The target was the thioredoxin-like fold domain-containing protein.

Target sequence: MVNKFLMFTKDSCGPCGLVKRYLNALKDHRTEVIEEIQLEDFSDEPIPEENLALAKKYEVTATPVLVVTNSEGKMLGKYTGGMQITQSIRKLFDEYV

Starting binder sequence: SEEERRSRESLRLLAELMSIARRLIPIYTRKVAEARKTDGARAARDANFLAFMKFFLKSAEDEYARVMAELNS

Modelled complex:
């Protein structure tokens, strides 16, 4: 039974870049559980349909957003914006990893 | 050691992030003030990003101190 950490991002999102850099700078291996779900990149190729479907499922309308789910995809928490994600991430690791 | 190497890399990345945030905060402070005169929606968005950067800077500083303490233990 493994909880999932889904971080929705866009390449045009400045706060997304800062959050990713912060997470990469942490000395905390639990950051490896975070899956990045890109909703836009700078390439001309379409974004994978699965990513857009996940954003629709969890009603993600901004970036960055971190969604924590159980193994069956039930949402356990939704954290909108770089401040909420940065503030919450260690507690979320403690609770759900 | 591997642990010391990871700590030094973390400190380097955190210092870079703190530097970026310190440079951006005064820029966005001015952007918010100017936007409030003409475009309230943009002013609100920039103010939110400014608040995030201030919290982000504090978070990075706290983590930097934590890693430094761990490295020195």
């Amino acid at each position: 039974m493994v909880n999932k950490f889904l971080m929705f991002t866009k390449d045009s999102c400045g706060p997304c870049g800062l959050v990713k850099r912060y997470l990469n700078a942490l000395k905390d291996h639990r950051t490896e559980v975070i899956e990045e779900i890109q909703l836009e990149d700078f390439s001309d190729e379409p974004i994978p349909e699965e990513n857009l479907a996940l954003a629709k499922k969890y009603e993600v309308t901004a970036t960055p957003v971190l969604v924590v789910t159980n193994s069956e995809g039930k949402m356990l928490g939704k954290y909108t914006g770089g401040m909420q994600i940065t503030q919450s991430i260690r507690k979320l690791f403690d609770e759900y990893v | 050691s591997e642990e010391e190497r990871r700590s030094r890399e973390s400190l380097r990345l955190l210092a870079e992030l703190m530097s970026i945030a310190r440079r951006l905060i005064p820029i966005y402070t001015r952007k918010v003030a100017e936007a409030r005169k003409t475009d309230g929606a943009r002013a609100a968005r920039d103010a939110n990003f400014l608040a995030f950067m201030k919290f982000f800077l504090k978070s990075a500083e706290d983590e930097y101190a934590r890693v430094m303490a761990e490295l020195n233990s």

All structures and all gains or losses in binding were computed predictions, and none was checked by experiment.

## Trial 1

S10Y/F52M/F55N/E70N was predicted to be harmful. In the starting design, which served as the first template, binder Phe52 lay against target Pro15, Leu18, Val19, Gly82 and Met83, and binder Phe55 against target Met83, Thr86 and Gln87. Binder Ser10 hydrogen-bonded to the backbone of target Ala25, while binder Glu70 paired with target Lys27. The variant could not be placed reliably, and no single change could be blamed.

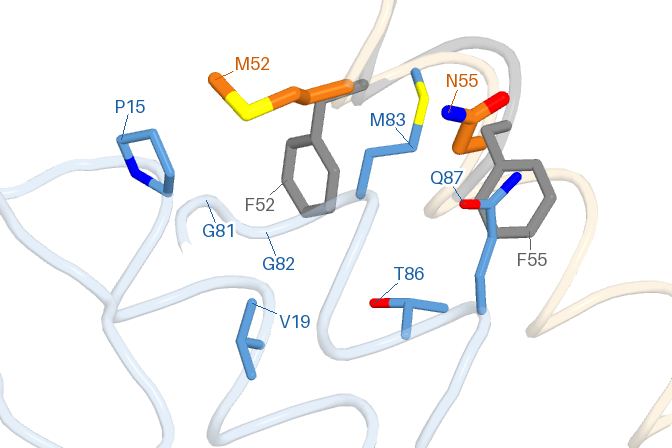
F52M/F55N overlaid on the template pose near target Pro15, Met83 and Gln87, with old side chains gray, new ones orange and target residues blue. Dashes in these pictures mark polar contacts in a single prediction; only those that persist from model to model count as bonds in the text.

## Trial 2

With E9R, predicted affinity rose. Glu9, on the binder's first helix, had made no lasting contact, whereas arginine hydrogen-bonded to both the backbone and the side chain of target Asn24. Its length and multiple donor groups probably made this possible. The variant became the template.

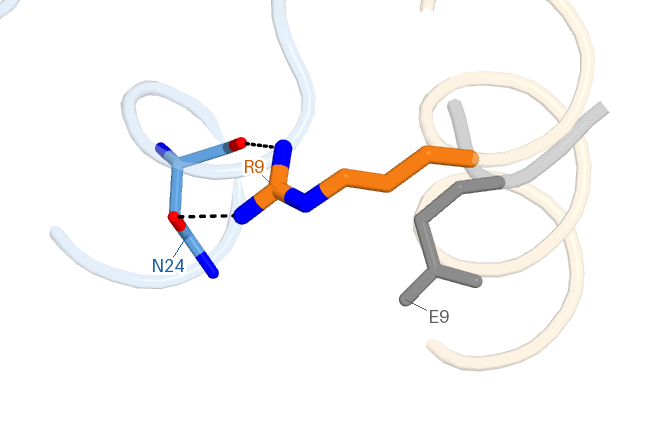
E9R beside target Asn24.

## Trial 3

The S7Q variant was predicted to bind more weakly. Binder Ser7 had hydrogen-bonded to target Lys27, but glutamine only rested against it. Although glutamine can also accept a hydrogen bond, its extra length may have put the acceptor in an unsuitable position.

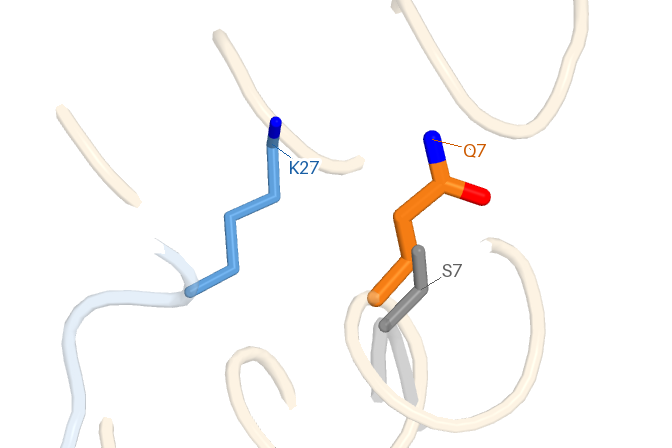
S7Q beside target Lys27.

## Trial 4

Predicted affinity fell sharply with S10D/A51L/F52A/A60Y. Binder Ala51 and Ala60 had only grazed target Met83 and Tyr22, respectively, whereas binder Phe52 had covered a broad, largely nonpolar patch. Losing that ring was a plausible cause, but the changes were not separated and no dependable pose emerged.

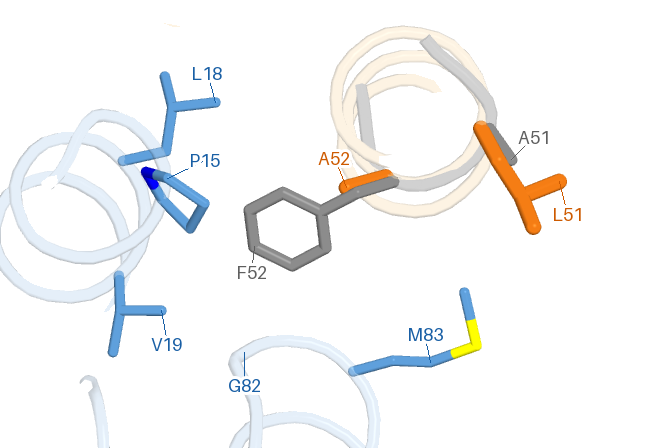
A51L/F52A overlaid on the template pose near target Pro15, Leu18 and Met83.

## Trial 5

E3D/S10L/F52L/M53I was predicted to be very harmful. It shortened binder Glu3, a salt-bridge partner of target Lys27, and replaced binder Met53, which had just brushed target Leu18. The binder also lost its Ser10 hydroxyl and Phe52 ring, neither of which leucine reproduces. The variant's placement was too uncertain to show new contacts.

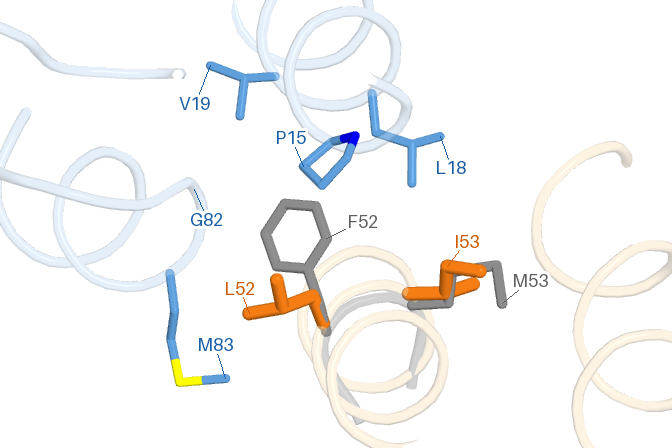
F52L/M53I overlaid on the template pose near target Pro15, Leu18 and Val19.

## Trial 6

The modelled interface deteriorated greatly with F49I/E63L. On the binder's second helix, Phe49 had covered target Pro15 and Leu18, while Glu63 had touched target Leu26 and formed a salt bridge with target Arg90. Losing either the flat ring or the negative charge could have mattered, but there was no reliable pose to examine.

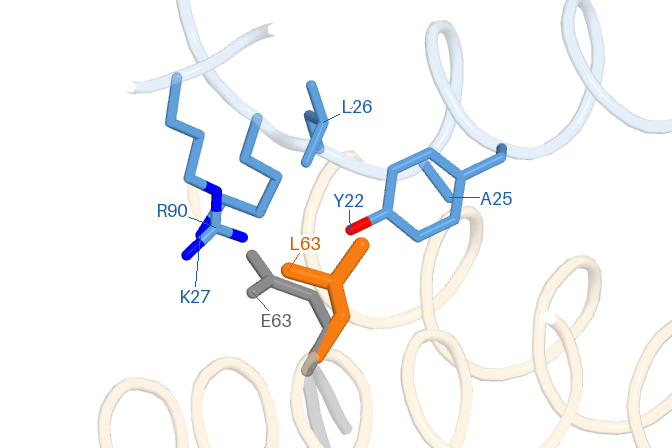
E63L with target Tyr22, Leu26 and Arg90.

## Trial 7

E70D was predicted to be harmless, leaving binding about the same. Binder Asp70 kept the salt bridge to target Lys27, suggesting that the flexible lysine could accommodate a shorter acid. The template retained Glu70.

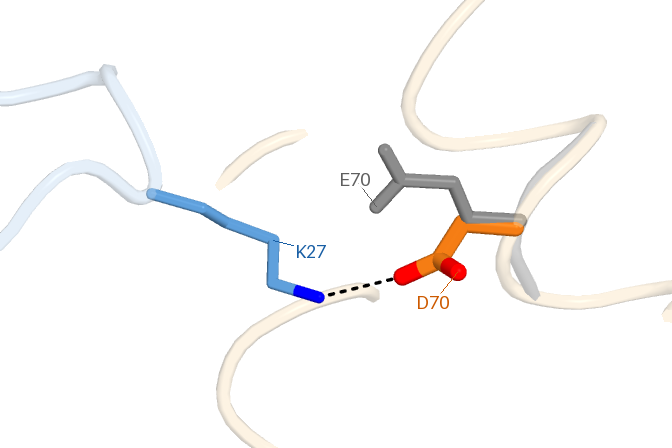
E70D beside target Lys27.

## Trial 8

S10F/L17E/F52T/F56L gave a variant predicted to bind far more weakly, and in a different pose. Binder Leu17 had lain against target Arg21 and Tyr22; its replacement formed a salt bridge with that arginine and touched target Gly17 and Leu18. Binder Thr52 now met target Tyr22, binder Leu56 added target Arg21 to its neighbours, and binder Phe10 found no stable partner. The new charge pair apparently could not compensate for the disrupted packing.

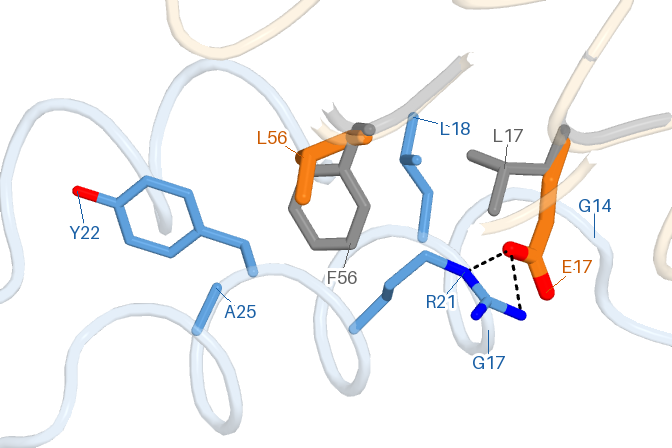
L17E/F56L near target Leu18, Arg21 and Tyr22, with the old binder overlaid on the new pose.

## Trial 9

Predicted affinity fell steeply with F52M/E63H. Methionine kept binder position 52 nonpolar but offered no rigid ring to the patch around target Pro15, and histidine offered no negative charge to target Arg90. Both explanations remained tentative without a trustworthy pose.

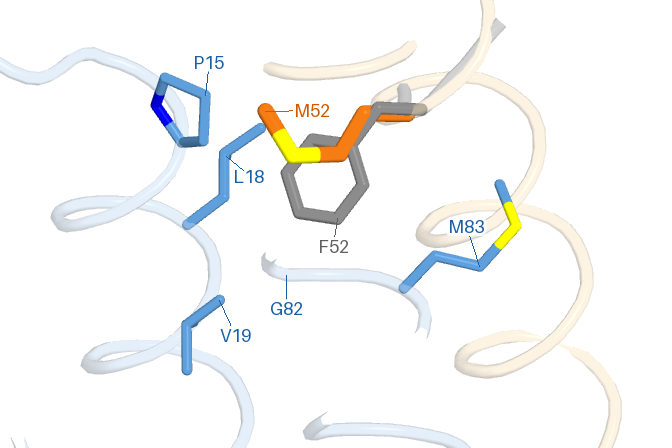
F52M overlaid on the template pose near target Pro15, Leu18 and Met83.

## Trial 10

R6Q/S10N/F52N/R66W was predicted to be strongly harmful. Binder Arg6 had scarcely reached target Lys27, and binder Arg66 had sat near the similarly charged target Arg90. Any relief of repulsion may have been outweighed by exchanging the binder's Phe52 for a small polar residue, although the variant's contacts could not be established.

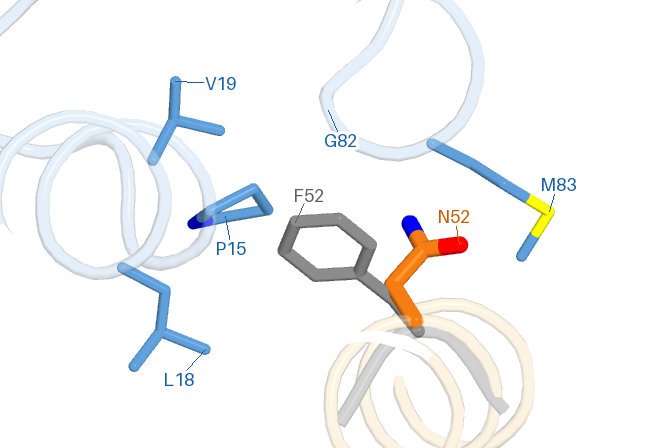
F52N overlaid on the template pose near target Pro15, Leu18 and Gly82.

## Trial 11

With F55E/E63Y, the modelled interface deteriorated severely. The binder gained a charge where Phe55 had rested on target Met83, Thr86 and Gln87, and lost the acid that had paired with target Arg90. Either could have been costly, and the variant had no well-defined placement.

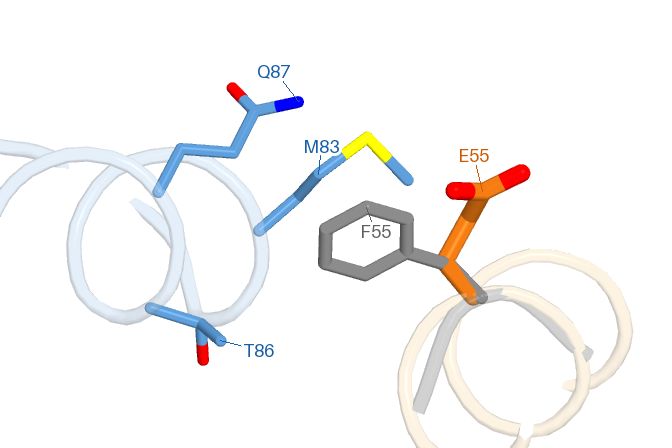
F55E overlaid on the template pose near target Met83, Thr86 and Gln87.

## Trial 12

S7Y lowered predicted affinity. Tyrosine leaned against target Lys27 without the serine's hydrogen bond, and that lysine also lost its salt bridge with binder Glu3 and its contact with binder Val67. Together with S7Q, this suggested that larger side chains fitted poorly here, even polar ones.

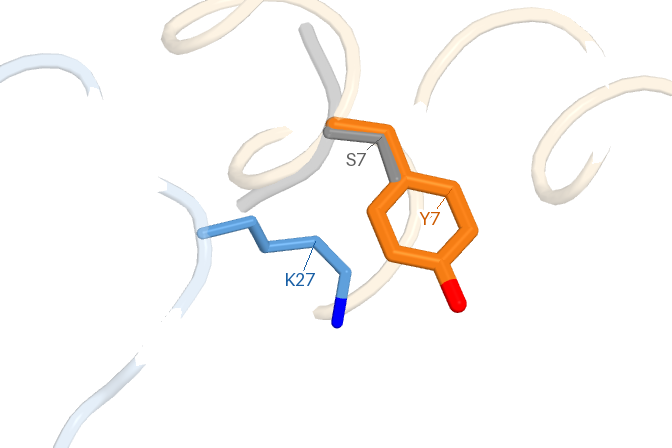
S7Y beside target Lys27.

## Trial 13

The M53F/E63K variant was predicted to bind much more weakly. Binder Lys63 would face target Arg90 with a like charge, replacing attraction with repulsion. This was a reasonable explanation, but no pose was secure, and added bulk at binder position 53, near target Leu18, could also have contributed.

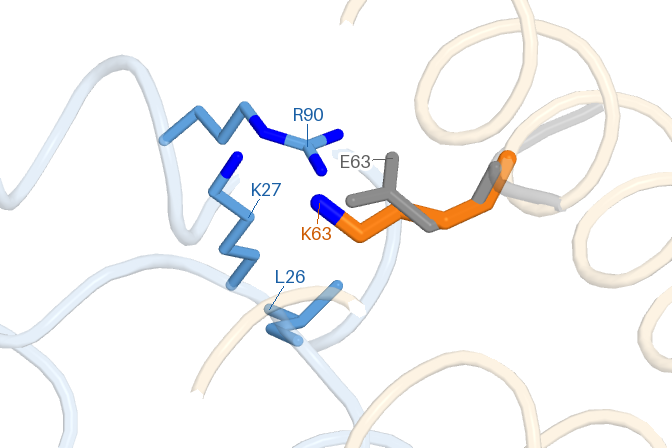
E63K overlaid on the template pose near target Leu26, Lys27 and Arg90.

## Trial 14

R9N/L14W/R66D/V67W was predicted to be harmful. Binder Trp14 reached beyond target Ala25 to target Tyr22 and Leu26, but binder Asn9, Asp66 and Trp67 made no persistent contacts. The hydrogen bonds to target Asn24 disappeared, as did the polar interactions of binder Glu3, Ser7 and Ser10. The added packing seemingly did not repay these losses.

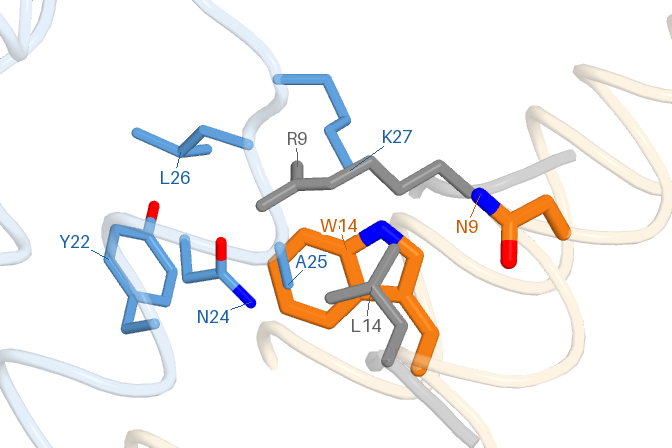
R9N/L14W with target Tyr22, Asn24, Ala25 and Leu26.

## Trial 15

S10T/F56P caused a large fall in predicted affinity. Binder Thr10 touched target Lys27 but lacked the hydrogen bond to target Ala25, and binder Arg9 lost one bond to target Asn24. Binder Pro56 gave up the ring's contacts with target Leu18 and Tyr22. Because proline lacks a backbone amide hydrogen, it may also have disturbed the second helix.

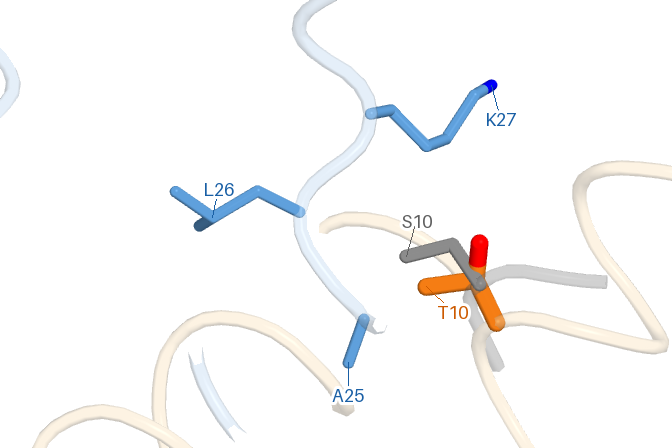
S10T with target Ala25, Leu26 and Lys27.

## Trial 16

I20N/R66I was predicted to be helpful, and the variant became the template. Binder position 20 only skimmed target Arg21 before and after, while binder Phe56 exchanged target Leu18 for target Gly82. Binder Ile66 made no lasting contact but removed a positive charge near target Arg90. Reduced repulsion was a possible reason, though the contacts offered no firm explanation.

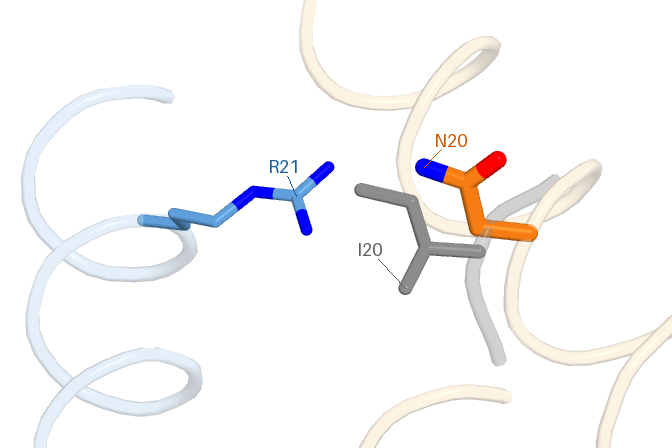
I20N beside target Arg21.

## Trial 17

The N20I/F55S/S59V/I66R variant was predicted to bind far more tightly and became the template, undoing both changes from trial 16. Binder Ser59 had touched only target Tyr22, whereas valine also reached target Thr86 and Gln87. Binder Ser55 stayed against target Met83 and gained a hydrogen bond to target Gln87. Elsewhere, binder Leu14 met target Tyr22, binder Glu16 paired with target Arg21, and the restored binder Arg66 rested against target Arg90.

The reversions left only F55S/S59V to distinguish this variant from the trial 2 template, so that pair accounted for the advantage over it. Valine probably filled space better while serine supplied a polar partner, but neither was tested alone.

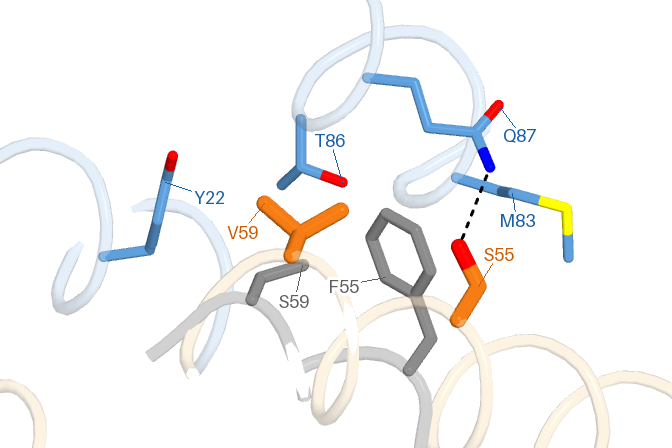
F55S/S59V with target Tyr22, Met83, Thr86 and Gln87.

## Trial 18

With F52I, predicted affinity fell sharply. Binder Phe52 had spanned target Pro15, Leu18, Val19 and Gly82, of which isoleucine reached only the proline. Binder Phe49 and Phe56 picked up target Leu18 and Val19, respectively, but the binder's Glu16 salt bridge and Ser55 hydrogen bond were lost. This single change suggested that hydrophobicity was insufficient without the ring's size and shape.

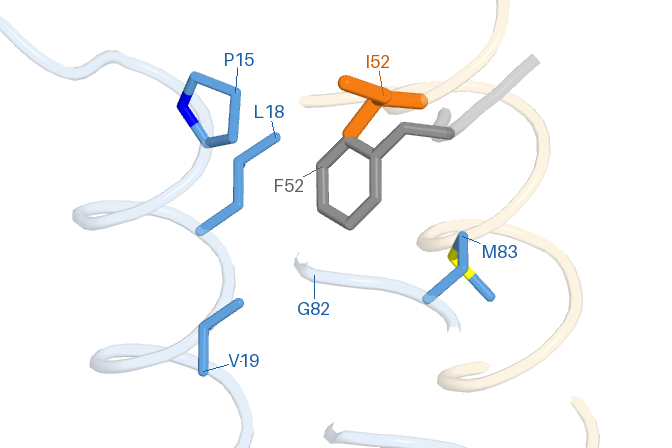
F52I with target Pro15, Leu18, Val19 and Gly82.

## The final design and the target's preferences

The best design came from trial 17. It carried E9R/F55S/S59V relative to the start and was predicted to bind far more tightly, with a confidently modelled interface.

Final binder sequence: SEEERRSRRSLRLLAELMSIARRLIPIYTRKVAEARKTDGARAARDANFLAFMKSFLKVAEDEYARVMAELNS

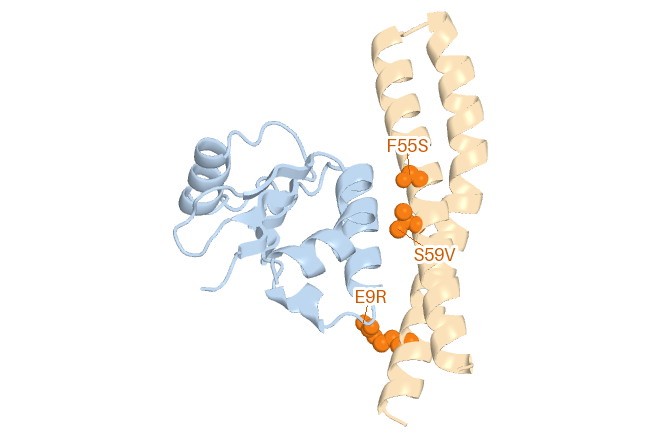
The final complex, with the target pale blue, the binder pale orange and the side chains changed by E9R/F55S/S59V as orange spheres.

The predictions favored a nonpolar core in which binder Phe49, Phe52 and Phe56 covered the target helix bearing Pro15, Leu18 and Tyr22, with binder Leu13, Leu14 and Leu17 alongside. The evidence for an aromatic ring was clearest at binder position 52. Nearby, small polar Ser55 and branched nonpolar Val59 on the binder together suited target Met83, Thr86 and Gln87.

Around this core, the predictions favored specific polar partners on the binder: arginine at 9 for target Asn24, serine at 7 for target Lys27, and acids at 3 and 70 for the same lysine, with either acid tolerated at 70. Binder Ser10, bonded to target Ala25, and binder Glu63, paired with target Arg90, also appeared worth keeping, although neither was changed alone. The predictions argued against enlarging binder position 7 or removing the ring at 52 and, less directly, against losing the acid at 63 or placing proline at 56.